An aspartate on a loop, just ahead of a strand, is the most distinctive residue of this site on a CheW-like domain-containing protein from Gammaproteobacteria. Beside it lies a largely hydrophobic surface, and against both sits a 66-residue helical minibinder.

Target sequence: MAEAPAWLLTLDAELRAAVGEREMIHLVQAPALFAIPDTPPYCRHVLLWQDEIVPVLDLAAWLRGDRAAAKPPLVGIFAYQTPTATIAYGALPLLAAPARRRVSDDQACALPEQPPGWARVALSCFREGDRPVPILDLPYLFSGALPHDIHPLAETKQGAIRQ

Starting binder sequence: SKKIFKSEEDFKKLLKDFVDFMKYIKEEFGDDLSKEEILEIAKKYFAKKSKRERRQFYNLVKFFLG

Modelled complex:
């Protein structure tokens, strides 16, 4: 049975996600965050990590329609490849240290319908026991394409709902 | 190339430059520009920064203003 390593992320008490083995770079406890004015509630901060200005996206806040935490106790630093084939960094607040998992193709499952928005931010999903764990699309998350609306909106037949 | 941030003070100065750019865009253009237009202005606005600094500013522009 083919297995691939992944990192299980605890975004908050009830929200889990995963990234690929090489995407998780570093874990920072209680980092200093610097606010950027006039930004959406879920992405108000940057941090400094090893000479990089790293944007902080509070994915749990976006999924729940909440405001980003001002002082997250834990933040993960992630690497991803941009559309122009360069390496960039992004940060996600976490509730707990990431855990190593081995994921097989037999664990594939449908994305959860709740909270809404997983379909916008996940590439795929695997189940761990009965729990679905979305695998994140990091290039999309940090592309600036994530809707400014805290709650994702369904498109309608009358035309796209403007965001 | 050399490290951009030799101290937290250097980081804050560079970050202030980015925030000043966001303020400039808001004050001069409001919400009227597309992300492509904002990025083109950023290329001119930050033209005298180092290559590494420009890369970081463009990534921030895309994330926060795109």
């Amino acid at each position: 049975m083919a297995e691939a390593p992944a990192w299980l992320l605890t975004l908050d008490a009830e929200l889990r996600a995963a990234v690929g083995e090489r995407e998780m770079i570093h874990l920072v406890q209680a980092p200093a965050l610097f606010a950027i004015p006039d930004t959406p509630p879920y992405c108000r901060h940057v941090l400094l990590w090893q000479d990089e200005i790293v944007p902080v996206l509070d994915l749990a806040a976006w999924l729940r329609g909440d405001r980003a935490a001002a002082k997250p106790p834990l933040v993960g630093i992630f690497a991803y490849q941009t559309p122009t084939a360069t390496i960039a960094y992004g940060a996600l607040p976490l509730l707990a240290a990431p855990a190593r998992r081995r994921v097989s193709d037999d664990q594939a499952c449908a994305l959860p319908e709740q909270p809404p928005g997983w379909a916008r931010v996940a590439l795929s999903c695997f189940r761990e026991g009965d729990r679905p764990v979305p695998i994140l699309d990091l290039p999309y998350l940090f592309s600036g394409a994530l809707p400014h609306d805290i709650h994702p909106l369904a498109e309608t037949k009358q035309g796209a709902i403007r965001q | 190339s050399k490290k951009i941030f030799k101290s937290e003070e250097d980081f804050k100065k560079l970050l202030k430059d980015f925030v000043d750019f966001m303020k400039y865009i808001k004050e001069e253009f409001g919400d009227d520009l597309s992300k492509e237009e904002i990025l083109e202005i950023a290329k001119k606005y930050f033209a005298k920064k180092s290559k590494r600094e420009r890369r970081q500013f463009y990534n921030l522009v895309k994330f926060f203003l795109g």

Every structure here, and every gain, loss or tie, is computed rather than measured.

The aspartate is target D51. At the start, the binder's opening loop runs alongside it, helix 1 lies across target F34, I36 and P37, and helix 3 reaches from target E52 to F142. Each round mutates the working design, meaning the best binder so far, and is judged against it.

Round 1. Does M to R at position 22 push the predicted affinity up or down?

Prediction: Neither, it seems. Binder M22 rests against target I36, whereas arginine hydrogen-bonds to the backbone of target P37 and D38. The polar gain may simply offset the lost hydrophobic contact. The working design is unchanged.

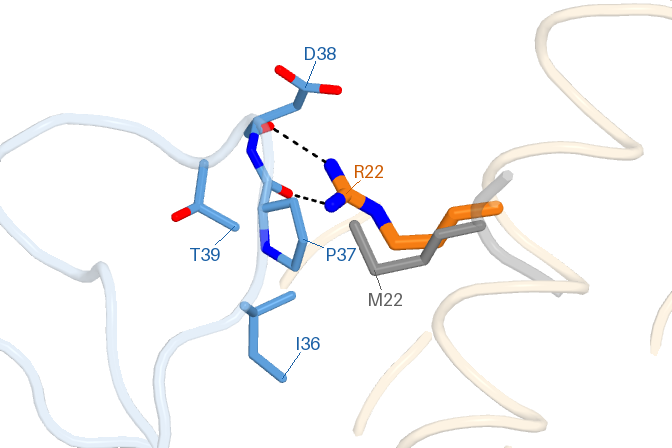
M to R at position 22 near target I36, P37, D38 and T39, with the old side chain gray, the new one orange and target residues blue. Only one of the repeated predictions is pictured each time, with dashes for its possible hydrogen bonds; the discussion ignores those that don't recur across predictions.

Round 2. With I to L at position 4 and M to R at position 22, is the binder expected to be stronger or weaker than the working design?

Prediction: Stronger. Binder L4 keeps the backbone hydrogen bond to target D51, R22 again reaches the backbone of target P37 and D38, and binder E8 now meets target F34. Since the arginine alone is neutral, the gain likely comes from the leucine or from the pairing. Both mutations are carried forward.

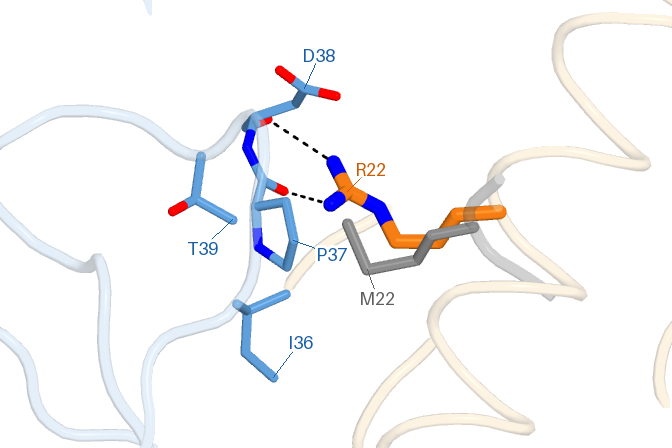
M to R at position 22, beside target I36, P37, D38 and T39.

Round 3. What is the modelled effect of F to S at position 64 on binding?

Prediction: Negative. Binder F64 covers target I36, T39 and V46, while serine only grazes the target loop from P37 to T39. A small polar side chain probably leaves this mostly nonpolar patch poorly covered. F64 stays.

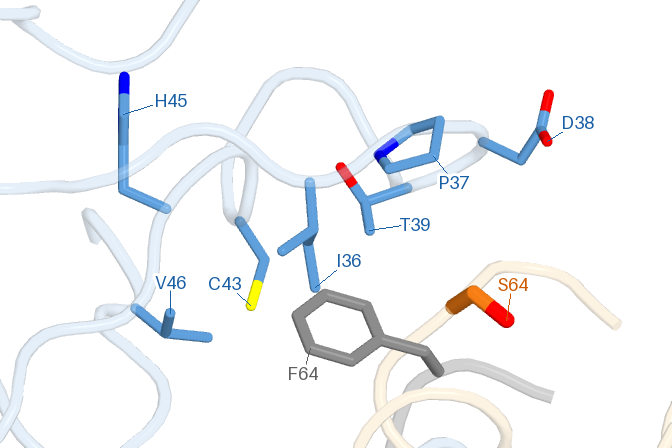
F to S at position 64, with target residues including I36, T39, C43 and V46.

Round 4. Is Q to Y at position 56 predicted to make a better binder?

Prediction: No, a far worse one. Binder Q56 hydrogen-bonds to target E52 and the backbone of I53. Tyrosine lies against both but bonds to the backbone of target D51 instead. A slim amide that can both donate and accept hydrogen bonds seems to suit this strand better than a bulky ring. Q56 stays.

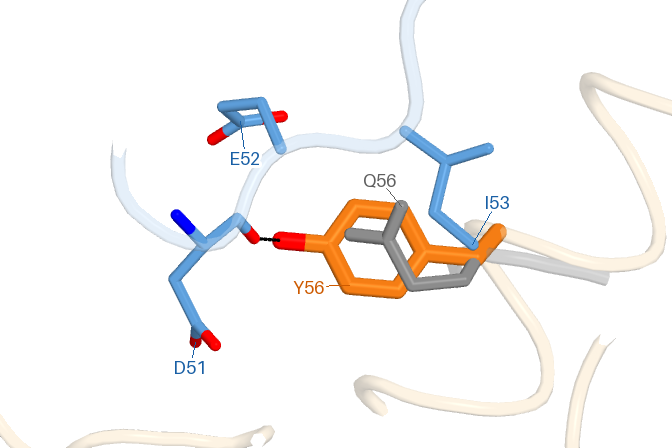
Q to Y at position 56, beside target D51, E52 and I53.

Round 5. What does F to L at position 57 do to complex formation?

Prediction: Complex formation is expected to be favored. Neither side chain makes lasting contact with the target, and binder L14 loosens against target I53, so the contacts do not explain the gain. A change in the binder's own packing is one possibility. L57 joins the working design.

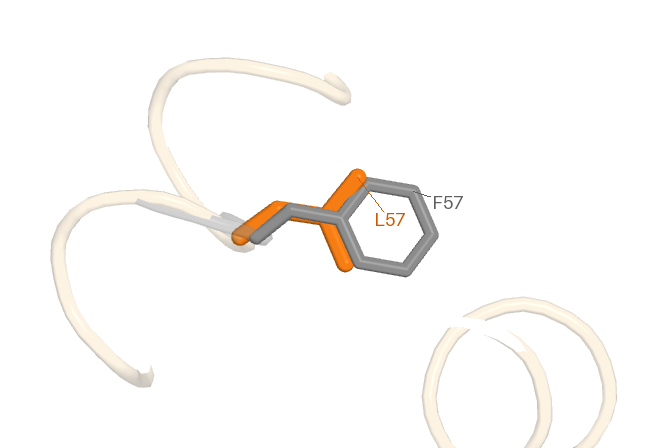
F to L at position 57, with no target residue near enough to draw.

Round 6. Would you expect G to N at position 66 to move affinity up or down?

Prediction: Neither direction. The binder's terminal glycine only brushes target G144 and H148, and asparagine finds no stable partner. There appears to be little at stake at this end of the chain, and G66 remains.

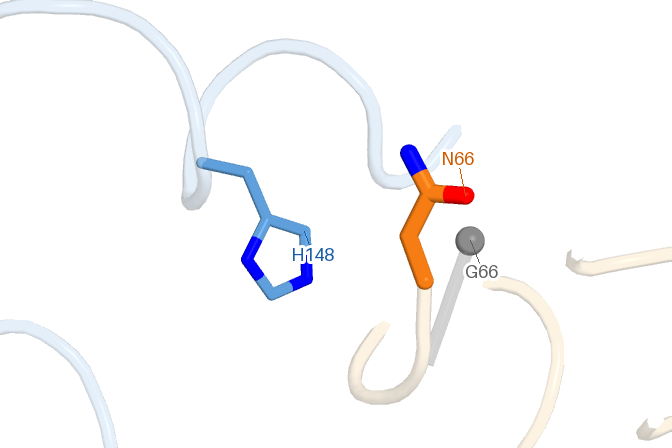
G to N at position 66, with target H148.

Round 7. Is the variant with K to P at position 35 a stronger or weaker binder in the model?

Prediction: About on par with the working design. Binder K35, in helix 2, hydrogen-bonds to the backbone of target S143. Proline gives up that bond without evident cost, suggesting that it contributes little. The mutation is not adopted.

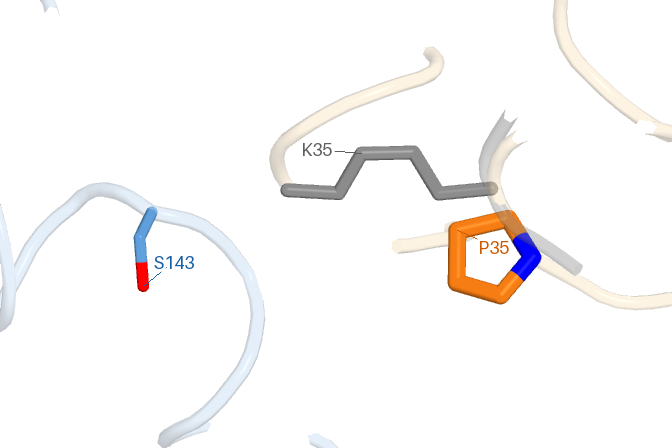
K to P at position 35, with target S143.

Round 8. What is the computed effect on binding of F to A at position 5 together with K to G at position 35?

Prediction: Strongly negative. Binder F5 nestles against target L48, D51 and I53 and makes a backbone hydrogen bond to D51. Alanine keeps none of this, and target D51 also loses its hydrogen bond with binder L4 and its salt bridge with binder R52. Glycine drops the bond to target S143, which looks dispensable in round 7. Suspicion therefore falls on the missing ring, although glycine could also destabilize helix 2. Neither mutation is kept.

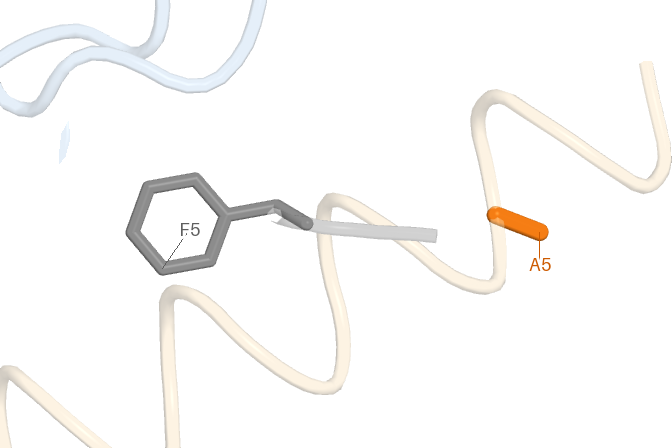
F to A at position 5, with the old binder laid onto the new pose and no target residue near enough to draw.

Round 9. How does complex formation respond to R to E at position 22 plus F to Q at position 63?

Prediction: It is expected to be disfavored. Glutamate loses the bonds to the backbone of target P37 and D38 and puts a negative charge near that aspartate. Binder F63 spans target C43, P55, L57, F142 and P147, of which glutamine retains only P55. Repulsion and lost hydrophobic burial are both plausible causes, and this round cannot separate them. Both mutations are discarded.

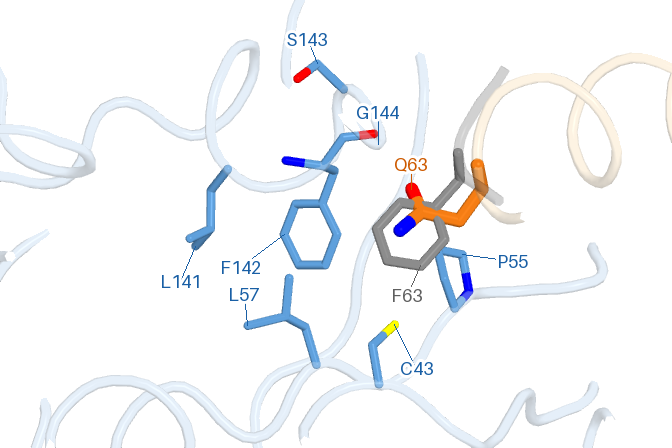
F to Q at position 63, with target residues including C43, P55, L57 and F142.

Round 10. Does K to R at position 3 raise or lower the predicted affinity?

Prediction: Neither, apparently. Binder K3 only skims target D51, while arginine forms a salt bridge with it. Such a bridge may earn little because both charges must give up some contact with water. K3 stays.

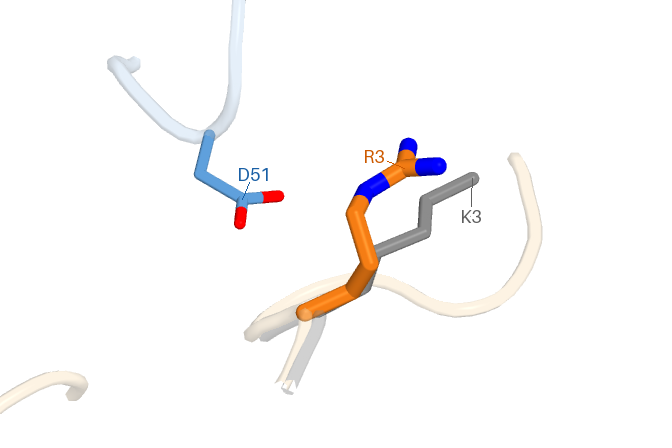
K to R at position 3, beside target D51.

Round 11. Do E to D at position 8 and L to V at position 14 give a stronger or weaker modelled binder?

Prediction: Weaker. Binder E8 leans on target F34, a contact the shorter aspartate loses. Valine engages target I53 more fully than leucine does, while binder R22 loses its bond to the backbone of target D38. Both new residues are also poorer helix formers, so either could be responsible. Neither is carried forward.

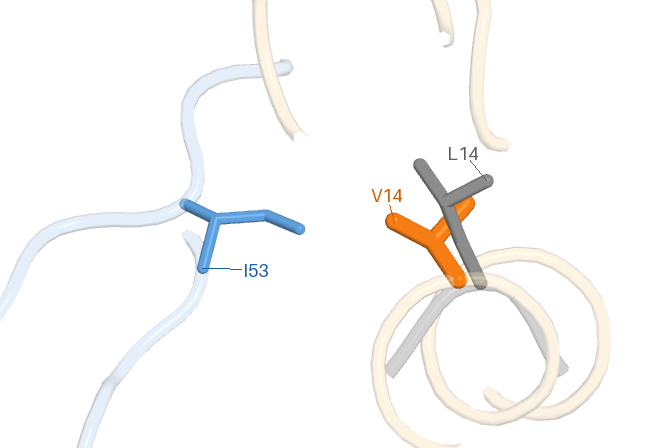
L to V at position 14, beside target I53.

Round 12. How is F to Y at position 63 predicted to affect binding?

Prediction: Neutral. Tyrosine preserves the contacts with target C43, P55, F142 and P147, though not L57. This patch seems to accept either aromatic ring, with no net reward for the hydroxyl. F63 remains.

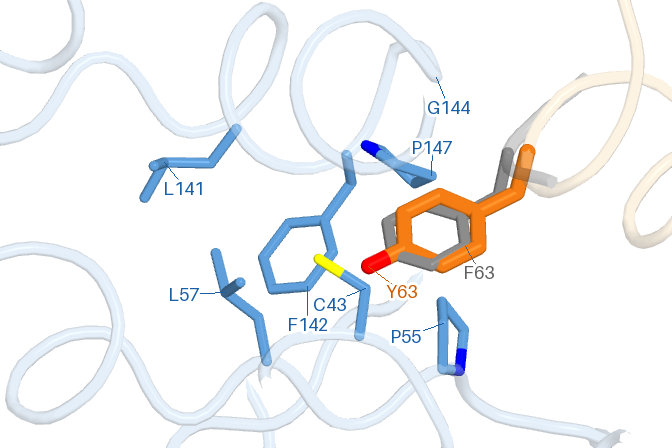
F to Y at position 63, with target residues including C43, P55, L57, F142 and P147.

Round 13. Should we expect L to I at position 60 to make a better binder?

Prediction: No, a worse one. Both side chains sit against target I53. Elsewhere binder F18 gains packing with target I36 and binder L4 loses packing with target D51, so the contacts offer no clear explanation. Isoleucine branches next to the backbone and may fit this helical position less comfortably. L60 stays.

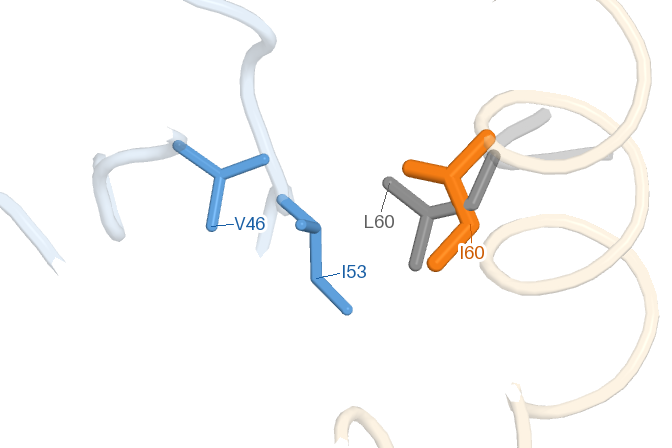
L to I at position 60, beside target V46 and I53.

Round 14. What happens to complex formation with L to Q at position 15?

Prediction: It is computed to be strongly disfavored. Binder L15 sits among target I36, V46 and I53. Glutamine instead hydrogen-bonds to the backbone of target A35 and touches P37. The binder shifts on the target, and its L4 and F5 lose their backbone bonds to target D51. A hydrophobic side chain here probably helps hold the whole interface in register. The mutation is dropped.

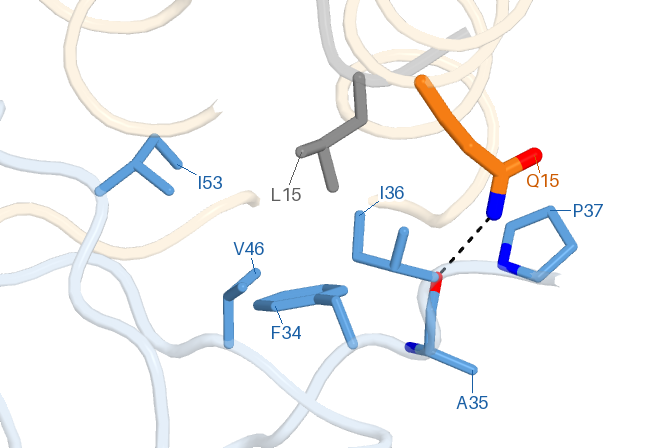
L to Q at position 15, with target F34, A35, I36, P37, V46 and I53.

Round 15. Do F to W at position 18 and F to S at position 63 send the modelled affinity up or down?

Prediction: Sharply down. Tryptophan makes fuller contact with target I36 than binder F18 does, but serine keeps only target P55 from the broad patch under binder F63. Together with rounds 9 and 12, this suggests that position 63 needs its ring, though a cost from the bulky tryptophan cannot be excluded. Neither mutation is kept.

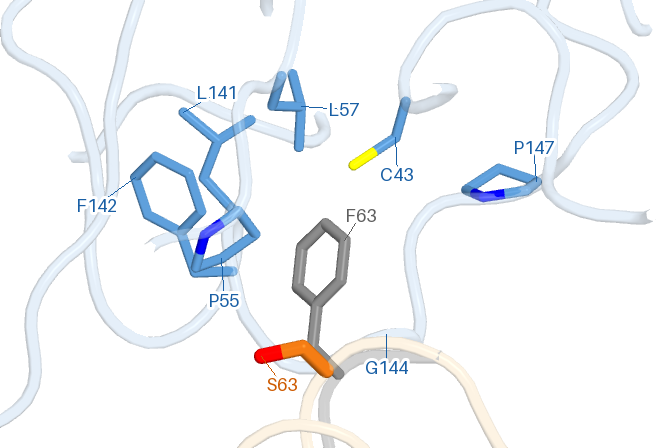
F to S at position 63, with target residues including C43, P55, L57, F142 and P147.

Round 16. Is the variant with F to V at position 11 predicted to bind more strongly or more weakly than the working design?

Prediction: More strongly. Valine keeps the contacts with target F34 and L48 but gives up I53, and binder Q56 and L60 also ease away from that residue. Binder K3 settles against target D51 in place of binder L4, and binder F18 against target I36. These exchanges do not clearly explain the gain, though a smaller side chain may let helix 1 seat more comfortably. V11 is carried forward.

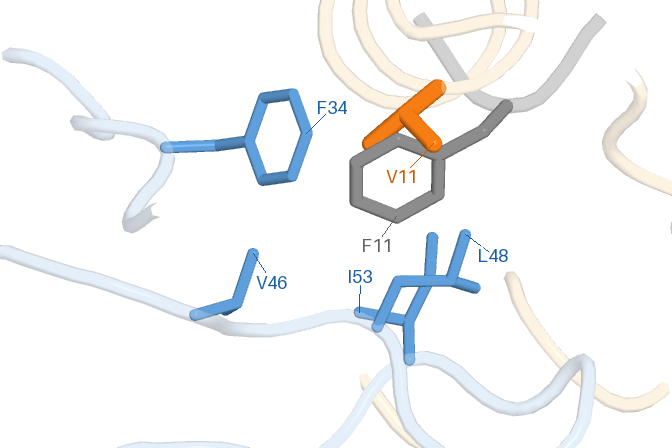
F to V at position 11, with target F34, V46, L48 and I53.

Round 17. What effect on binding would you expect from K to H at position 3?

Prediction: Neutral. Histidine rests against target D51 much as lysine does. With arginine also tolerated, this position seems undemanding about side-chain shape. The working design keeps K3.

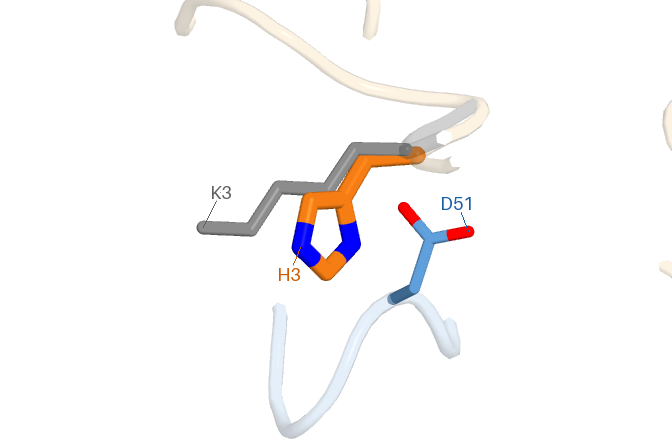
K to H at position 3, beside target D51.

Round 18. Does L to Q at position 60 make a better binder in the model?

Prediction: No, it is about the same. Binder L60 now has only glancing contact with target I36, V46 and I53. Glutamine lies against target I53, as binder V11 and L15 do in this variant. Its tolerance fits the idea that branching near the backbone matters more here than polarity, although the working design has changed since round 13. L60 remains.

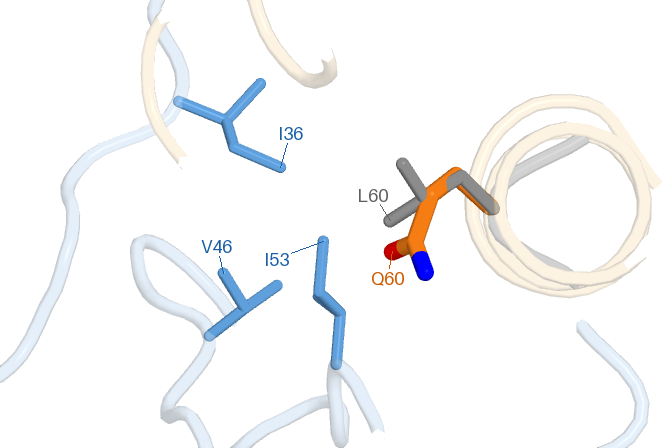
L to Q at position 60, with target I36, V46 and I53.

Round 19. How do F to Y at position 5 and L to K at position 15 affect complex formation?

Prediction: It is expected to be heavily disfavored. Tyrosine loses the hold that binder F5 has on target L48, D51 and I53, and binder L4 loses its backbone bond to target D51. Lysine still touches target I36 but leaves F34 and V46, bonding to the backbone of A35. This echoes round 14, so the lysine alone might dislodge the loop, and the tyrosine's share is unknown. Both mutations are discarded.

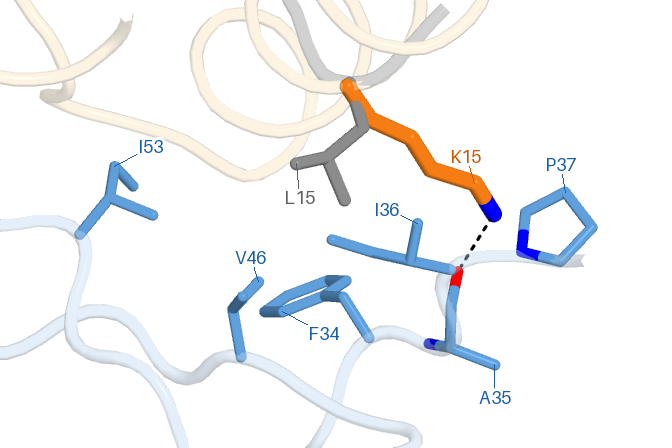
L to K at position 15, with target F34, A35, I36, P37, V46 and I53.

The best design overall comes from round 16. It carries I to L at position 4, F to V at position 11, M to R at position 22 and F to L at position 57. It is predicted to be a far better binder than the starting design, and its interface is modelled with confidence.

Final binder sequence: SKKLFKSEEDVKKLLKDFVDFRKYIKEEFGDDLSKEEILEIAKKYFAKKSKRERRQLYNLVKFFLG

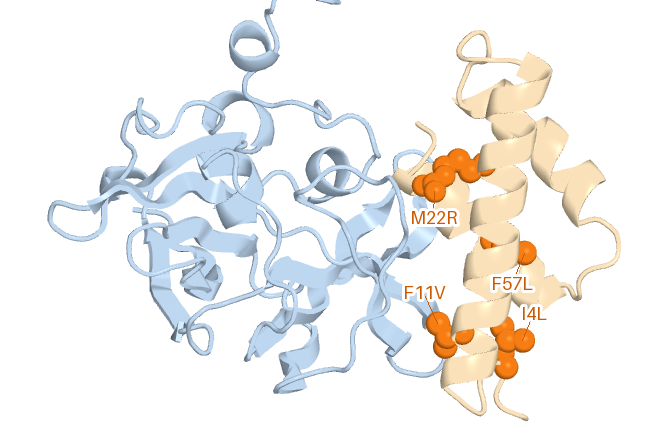
The whole final complex, with the target pale blue, the binder pale orange and the side chains that differ from the start as orange spheres.

The predictions favor a binder that covers the target's hydrophobic surface with nonpolar side chains. The clearest cases are leucine at position 15, on target F34, I36 and V46, and phenylalanine at position 64, on target I36, T39, C43 and V46. Paired mutations also point, less directly, to phenylalanine at position 5, against target L48 and I53, and to an aromatic ring at position 63, over target C43, P55 and F142.

Around that core, they favor backbone hydrogen bonds from binder positions 4 and 5 to target D51, and glutamine at position 56 bonded to the backbone of target I53. Binder R52 and R55 pair with target D51 and E52, though neither arginine is tested by mutation. Bigger is not always preferred, as valine at position 11 and leucine at position 57 both outdo phenylalanine. Positions 3, 35 and 66 tolerate the single mutations tried.

The predictions argue against polar side chains at positions 15 and 64, tyrosine at position 56 and isoleucine at position 60. More tentatively, they argue against removing the ring at position 5 or 63, shortening positions 8 and 14 together, and placing a negative charge at position 22, next to target D38.